# Editing a minibinder against PemK

The target is the growth inhibitor PemK from Ralstonia.

Target sequence: MKKQGKSVVIQAISSVAQSPAEGEIWWISLDPTKGHEQNGWRPIVVVSPGNFNDAAGRLIAVPCTTKAAPPGTHRAQLQVQLAETPEPTYAMPDQVRVLDWKEHKAQFRGQRATSAELDAIRERLKVLQGIQ

Starting minibinder: SERERRRELAREELDAVHRAIENIFAPVAGDSAEEIRRLRASIDRKLRAFRRAYRAFLSGDEEAYAAFLTLLVQLEMSLMVLFSAYERERRRRQ

Backbone model:
């Protein structure tokens, strides 16, 4: 008797099996409303390496906004504009945070920061950490 | 309550940091490169400050929660740097 049923062989791999990697732009829900409302999904730039993220179960993220800071301000100097997003998007290194990426249902949509953009974000993080 | 939730989250973050340290440090026992020793010493200092903020928060100092969150980010960044140094040293030995 030949069985073609899914109960026999198929190890279905979930649609997301990879740890977020440095430079990738992932989308997360940072502030879910209780009960009945969708908060917007928000892009974040992953700044910690994938092997660290996999080992730690956590990652270091820089959230992004679509609101450019006013030109000439310190906020504008800290923002890093990302090229590979469908809307104007600015990483905010001063809002860096630690995330459990499994609990936040993070989604990868194929977008990445360029090497130059990631380096710019890292340079701002170095300065911000030294000031603290 | 909000306070109770913050206490539970803080406990979970403290435990998560301890687990990350165990997972990262266990493979680099014994003879360590000078860079790794320096990074571990720096992490130990940050970890002590992190624990102090935690205890202050639990004792009722609500402003210590902000310090706790700031130290959490700093500590995670330091653990990332240590992990990278460990990976370089491990590759060197192969």
């Amino acid at each position: 008797m030949k069985k073609q049923g899914k109960s026999v062989v198929i190890q279905a791999i979930s649609s997301v099996a990879q740890s977020p990697a440095e430079g990738e732009i992932w989308w997360i829900s940072l502030d879910p409303t209780k009960g009945h409302e969708q908060n917007g999904w928000r892009p974040i730039v992953v700044v910690s390496p994938g092997n660290f993220n996999d080992a730690a179960g956590r990652l270091i993220a820089v959230p992004c906004t679509t609101k450019a800071a006013p030109p000439g301000t310190h906020r504008a100097q800290l923002q890093v504009q990302l090229a590979e997003t469908p809307e104007p998007t600015y990483a905010m290194p001063d809002q860096v945070r630690v995330l459990d990426w499994k609990e936040h249902k993070a989604q990868f949509r194929g977008q990445r920061a360029t090497s130059a953009e990631l380096d710019a974000i890292r340079e701002r993080l170095k300065v911000l950490q030294g000031i603290q | 309550s909000e306070r109770e939730r913050r206490r539970e989250l803080a406990r979970e973050e403290l435990d998560a940091v301890h687990r990350a340290i165990e997972n990262i440090f266990a493979p680099v026992a014994g003879d360590s490169a000078e860079e790794i020793r320096r990074l571990r010493a720096s992490i130990d200092r940050k970890l002590r400050a992190f624990r102090r903020a935690y205890r202050a928060f639990l004792s009722g100092d609500e402003e210590a929660y902000a310090a706790f969150l700031t130290l959490l980010v700093q500590l995670e960044m330091s653990l990332m740097v240590l992990f990278s140094a460990y990976e370089r040293e491990r590759r060197r030995r192969q």

All structures and outcomes here are model predictions, and none has been checked in the lab.

## p.Leu79Ile/p.Met80Leu

This pair of edits in the binder's third helix is computed to be unfavorable against the starting baseline. Position 79 still touches the target's Phe52, and position 80 still meets its Ser48, Pro49, Phe52 and Ile60. With the partners unchanged, the contacts don't explain the loss, though the new branching may fit less well.

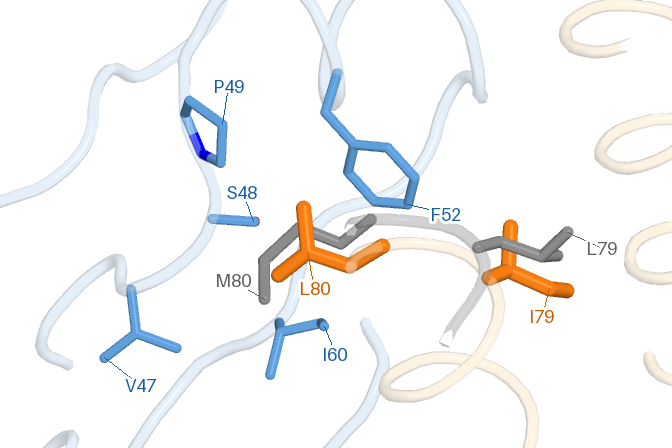
The p.Leu79Ile/p.Met80Leu edits near target Val47, Ser48, Pro49, Phe52 and Ile60, with old side chains in gray, new ones in orange and target residues in blue. These views use one predicted model apiece and draw its polar contacts as dashes; a bond that most other predictions lack is treated as absent in the text.

## p.Glu13Arg/p.Phe83Val

These edits bring a large predicted loss, and the binder can no longer be placed reliably. In the baseline, Glu13 in the first helix forms a salt bridge with the target's Arg58, while Phe83 in the third rests against its Asn51, Phe52 and Ala55. Arginine would turn attraction into repulsion, and valine covers much less surface than a ring. Either could be responsible.

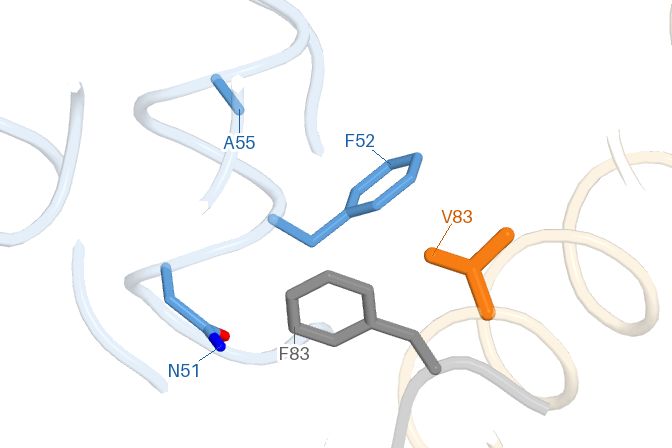
The p.Phe83Val edit beside target Asn51, Phe52 and Ala55.

## p.Ile24Arg/p.Leu79Ala

The design is computed to be strongly unfavorable, with no dependable binding mode. Both original residues reach the target's Phe52: Ile24 lightly from the first helix, Leu79 more fully from the third. Adding a charge on one side and shortening the other plausibly spoils the nonpolar surroundings of that ring.

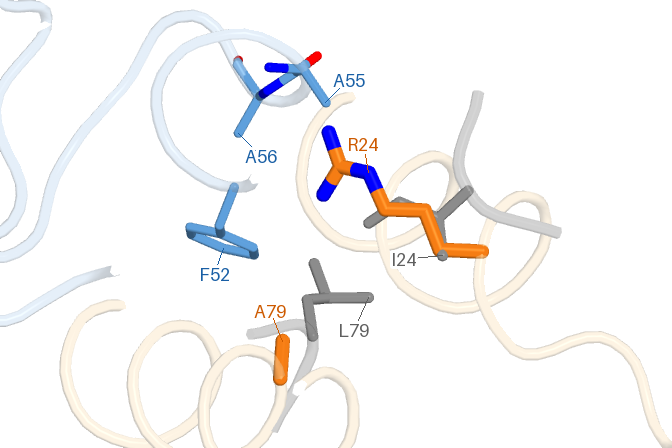
The p.Ile24Arg/p.Leu79Ala edits near target Phe52, Ala55 and Ala56.

## p.Ala20Ser/p.Glu87Gln

Together these give a predicted gain and become the new baseline. Ala20, in the first helix, has no consistent contact, whereas serine's hydroxyl lets it hydrogen-bond to the target's Ala56 backbone and to Arg58. Position 87 has no lasting partner before or after. Serine is therefore the likelier contributor, although removing Glu87's charge could also matter.

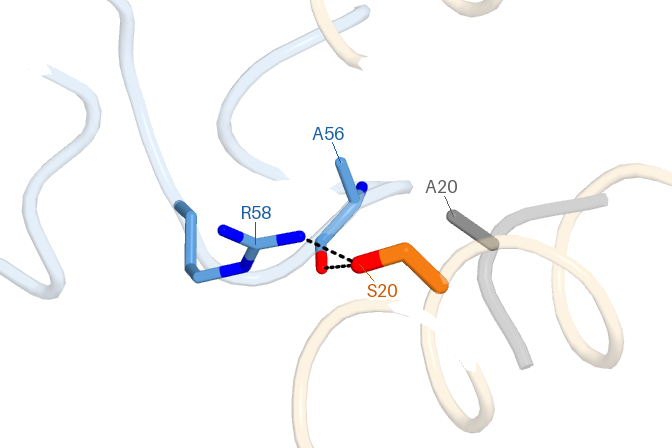
The p.Ala20Ser edit beside target Ala56 and Arg58.

## p.Ala16Leu/p.Glu76Asp

A large loss is predicted, and the binder's placement becomes uncertain. Ala16, in the first helix, lies against the target's Arg58. Glu76, in the third, forms a salt bridge with that arginine and touches target Phe52, Ile60 and Val98. Leucine may crowd Arg58, while aspartate keeps the charge but has less reach and is less suited to a helix.

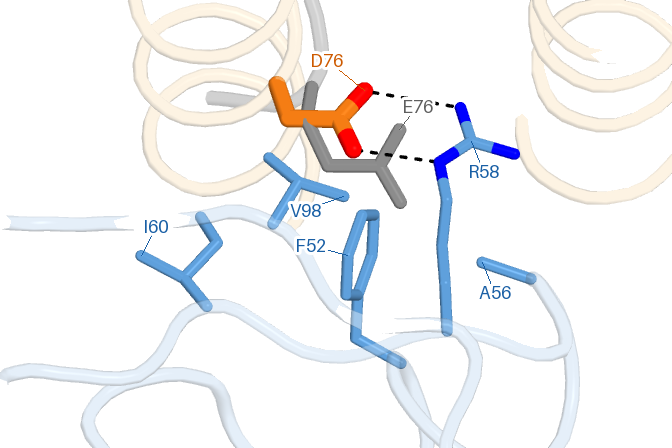
The p.Glu76Asp edit among target Phe52, Ala56, Arg58, Ile60 and Val98.

## p.Ala16Gly/p.Glu76Ala

This design is computed to be roughly neutral, so the baseline stays. Gly16 only grazes the target's Arg58. Ala76 keeps target Ile60 and Val98 but gives up Phe52 and the salt bridge. The binder's Ser20 also loses its bond to Arg58, and its Arg19 comes near that like charge.

The contacts alone would suggest a worse result. Evidently the Glu76 salt bridge is dispensable here, perhaps because burying a charge among nonpolar residues costs about as much as the pairing returns.

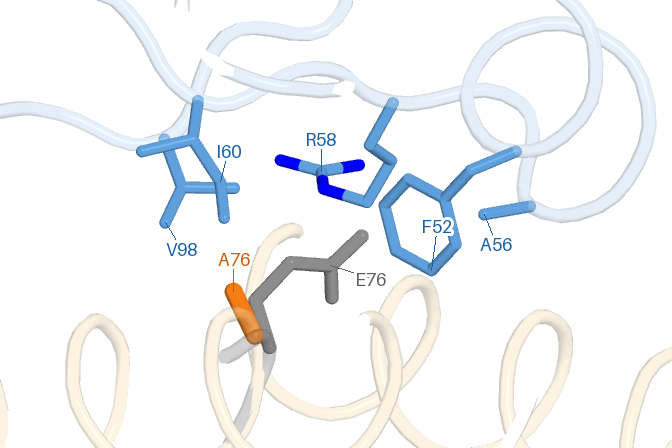
The p.Glu76Ala edit among target Phe52, Ala56, Arg58, Ile60 and Val98.

## p.Ala16Arg/p.Glu76Lys

The result is a large predicted loss, with no trustworthy arrangement of the complex. Binder Ala16 and Glu76 both contact the target's Arg58, and both become long and positively charged. Since small neutral residues are tolerated at these positions, repulsion or crowding is a likelier cause than the missing salt bridge.

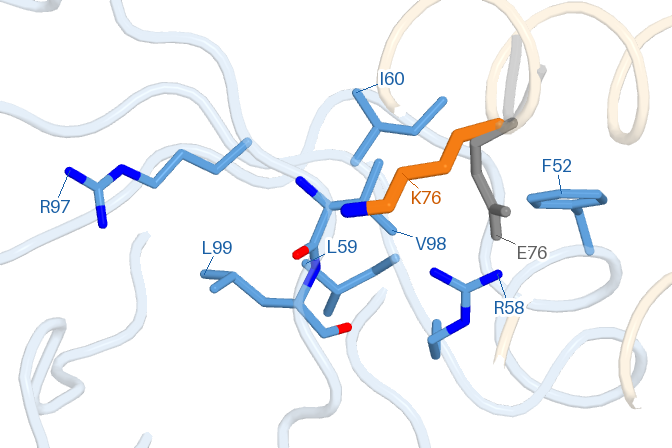
The p.Glu76Lys variant laid onto the baseline's pose, near target Phe52, Arg58, Ile60 and Val98.

## p.Val17Asp/p.Ser20Glu

These first-helix edits are computed to be highly unfavorable, leaving the binding mode unresolved. Val17 brushes the target's Arg58, and Ser20 hydrogen-bonds to it and to the Ala56 backbone. Acids might seem natural beside an arginine, but glutamate is longer than serine and cannot donate a hydrogen bond to a backbone carbonyl. Aspartate may also weaken the helix.

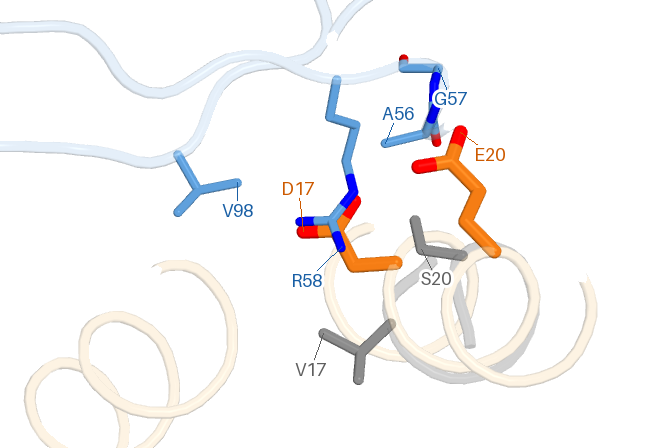
The p.Val17Asp/p.Ser20Glu variant laid onto the baseline's pose, near target Ala56, Gly57, Arg58 and Val98.

## p.Val73Ile/p.Leu79Ile

The prediction for this third-helix pair is a loss. Ile73 keeps valine's contact with target Val96 and adds Arg97, and Ile79 still meets Phe52. Elsewhere, binder Ser20 loses its bond to Arg58 and binder Leu72 leaves Val98, suggesting a small shift in seating. Both designs with Ile79 have now fared worse, which casts suspicion on it without isolating it.

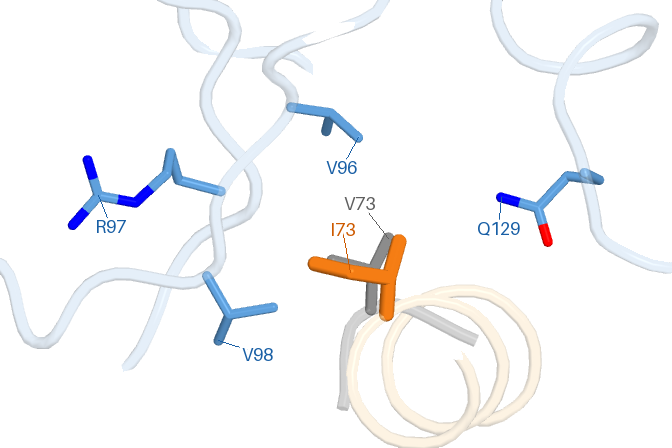
The p.Val73Ile edit near target Val96, Arg97, Val98 and Gln129.

## p.Leu79Gly

This single edit is computed to be very unfavorable, and the binder has no reliable placement. Glycine removes the side chain that lies against the target's Phe52 and makes the helix more flexible. Along with the alanine and isoleucine designs, this suggests that leucine's size, shape and helical preference all suit the position.

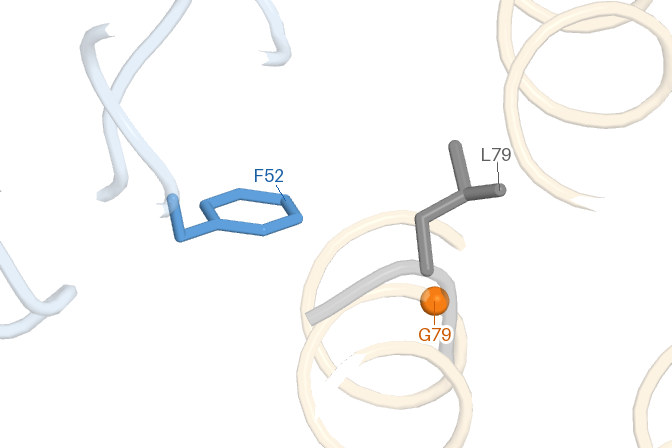
The p.Leu79Gly edit beside target Phe52.

## p.Phe83Tyr

Adding a hydroxyl to this ring gives a predicted loss. Tyrosine touches the same helical target residues as phenylalanine, Asn51, Phe52 and Ala55, so the contacts offer no clear explanation. The hydroxyl gains no hydrogen bond to the target and may be costly to shield from water.

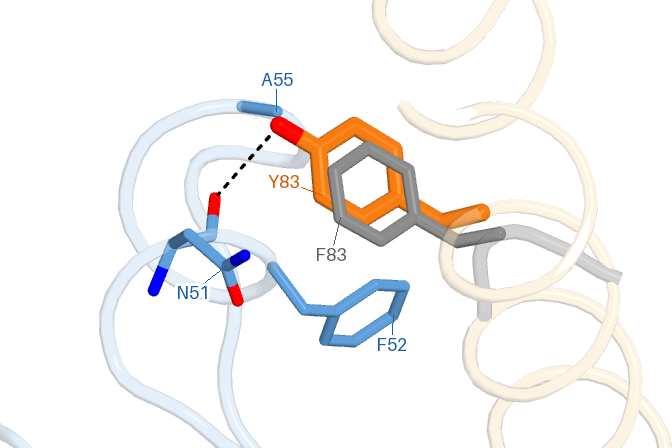
The p.Phe83Tyr edit beside target Asn51, Phe52 and Ala55.

## p.Leu72Glu

This third-helix edit is computed to be strongly favorable and is carried into the baseline. Leu72 touches the target's Val98. Glutamate keeps that contact, presumably through its nonpolar stem, and adds a salt bridge with Arg58. Binder Ser20 loses its hydrogen bond to the arginine, but the charged pairing appears to more than compensate.

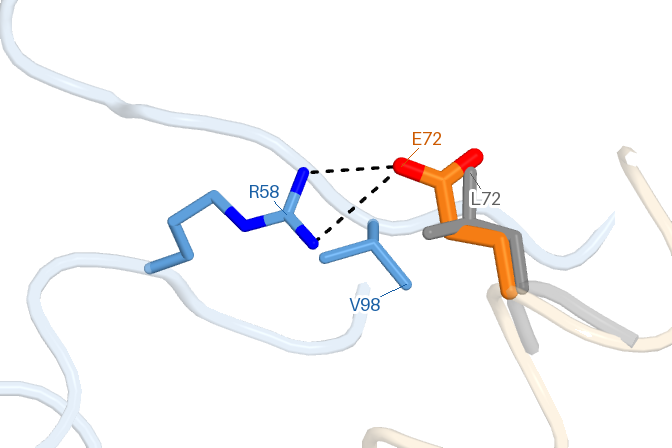
The p.Leu72Glu edit near target Arg58 and Val98, with the old binder laid onto the new pose.

## p.Glu12Gln/p.Glu76Lys

A large predicted loss follows, and the complex has no well-defined arrangement. Glu12, in the first helix, has no steady target partner, so suspicion falls on Lys76. It replaces the acid paired with the target's Arg58 with a like charge, close to nonpolar Ile60 and Val98. Both Lys76 designs fare badly, though each carries a second edit.

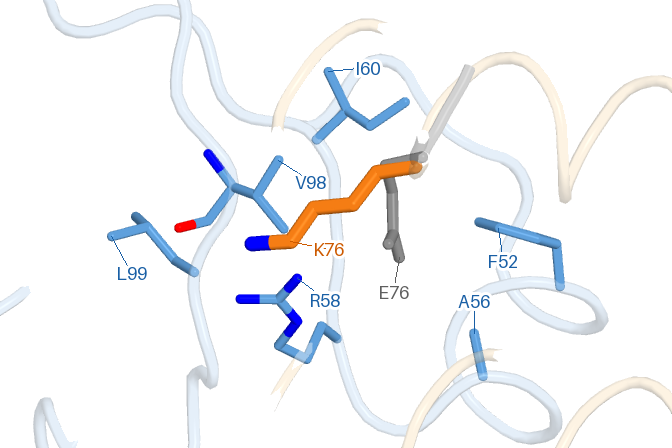
The p.Glu76Lys variant laid onto the baseline's pose, near target Phe52, Arg58, Ile60 and Val98.

## p.Leu9Glu/p.Met77Phe

The combination is computed to be favorable, and both edits join the baseline. Met77, in the third helix, touches target Ile60, Leu125 and Gln129. Phenylalanine keeps Ile60 and exchanges the others for Ile131, so its rigid ring may fit better between the isoleucines. In the first helix, Leu9 skims target Lys34, while Glu9 has no persistent contact. The ring is the more obvious explanation, but neither edit is tried alone.

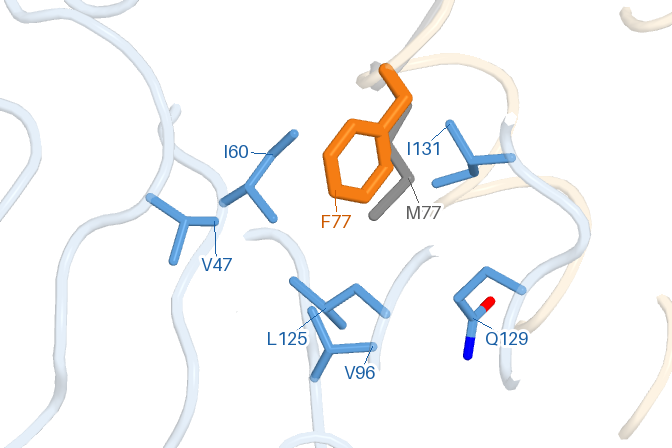
The p.Met77Phe edit among target Val47, Ile60, Val96, Leu125, Gln129 and Ile131.

## p.Ala16Gly

On its own, this edit makes essentially no predicted difference and is not kept. Alanine's contact with the target's Arg58 gives way to a hydrogen bond from the binder's backbone to that residue. The bond may offset the lost methyl group and glycine's weaker helical preference.

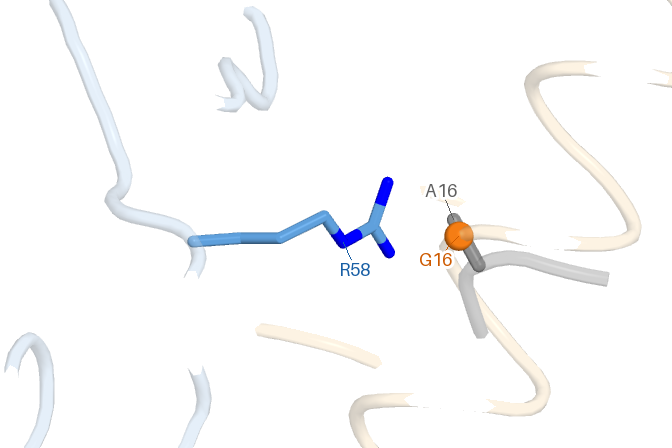
The p.Ala16Gly edit beside target Arg58.

## p.Glu9Gln/p.Ala16Ser

This design is computed to be unfavorable, and the baseline stands. Gln9 makes glancing contact with target Thr33 and Arg97, where Glu9 has no steady partner. Ser16 replaces alanine's simple contact with backbone and side-chain hydrogen bonds to Arg58, and binder Glu76 now presses against that arginine too. These additions don't explain the loss. Removing a negative charge or confining a hydroxyl in a tight space could contribute.

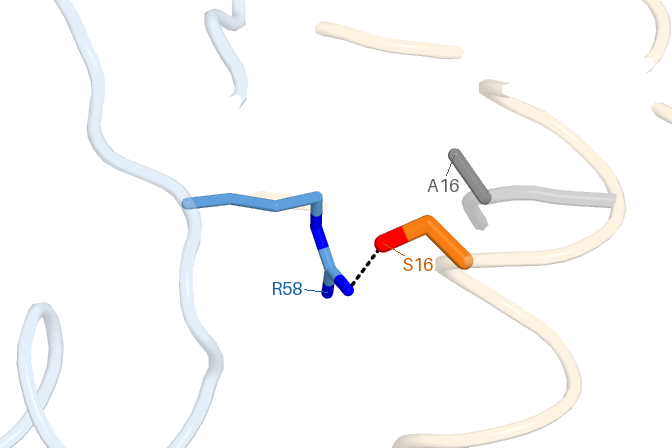
The p.Ala16Ser edit beside target Arg58.

## The final design

The best design carries p.Leu9Glu/p.Ala20Ser/p.Leu72Glu/p.Met77Phe/p.Glu87Gln. It is a large predicted gain over the start, and its interface is modelled with confidence.

Final sequence: SERERRREEAREELDAVHRSIENIFAPVAGDSAEEIRRLRASIDRKLRAFRRAYRAFLSGDEEAYAAFLTLEVQLEFSLMVLFSAYQRERRRRQ

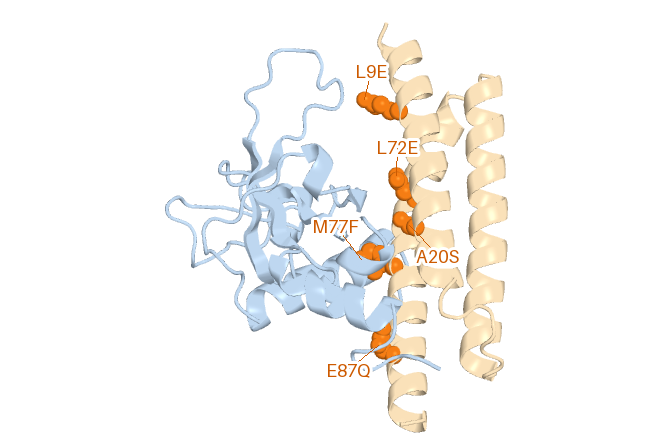
The final complex, with the target in pale blue, the binder in pale orange and side chains that differ from the start as orange spheres.

## What PemK wants from a binder

The predictions favor acidic side chains within reach of the target's Arg58. Binder Glu13, Glu72 and Glu76 all pair with it, and Glu72, which also touches Val98, has the clearest support. Position 76 tolerates alanine, at least alongside Gly16. Nearby, small residues are preferred: alanine or glycine at 16, and serine at 20, which joins binder Asn23 in hydrogen-bonding to the target's Ala56 backbone.

Around the target's Phe52, the predictions favor nonpolar side chains of the right shape: binder Ile24, Leu79, Met80 and Phe83. Further along the interface, binder Phe77 meets target Ile60 and Ile131, and Val73 meets Val96, Arg97 and Gln129.

The predictions argue against shrinking Leu79 or adding a hydroxyl to Phe83. With less certainty, because the edits come in pairs, they also disfavor positive charges near Arg58, bulk at 16, acids at 17 and 20, aspartate at 76 and isoleucine at 79. Extra contacts alone do not ensure a predicted gain: each side chain has to suit the space and charge around it.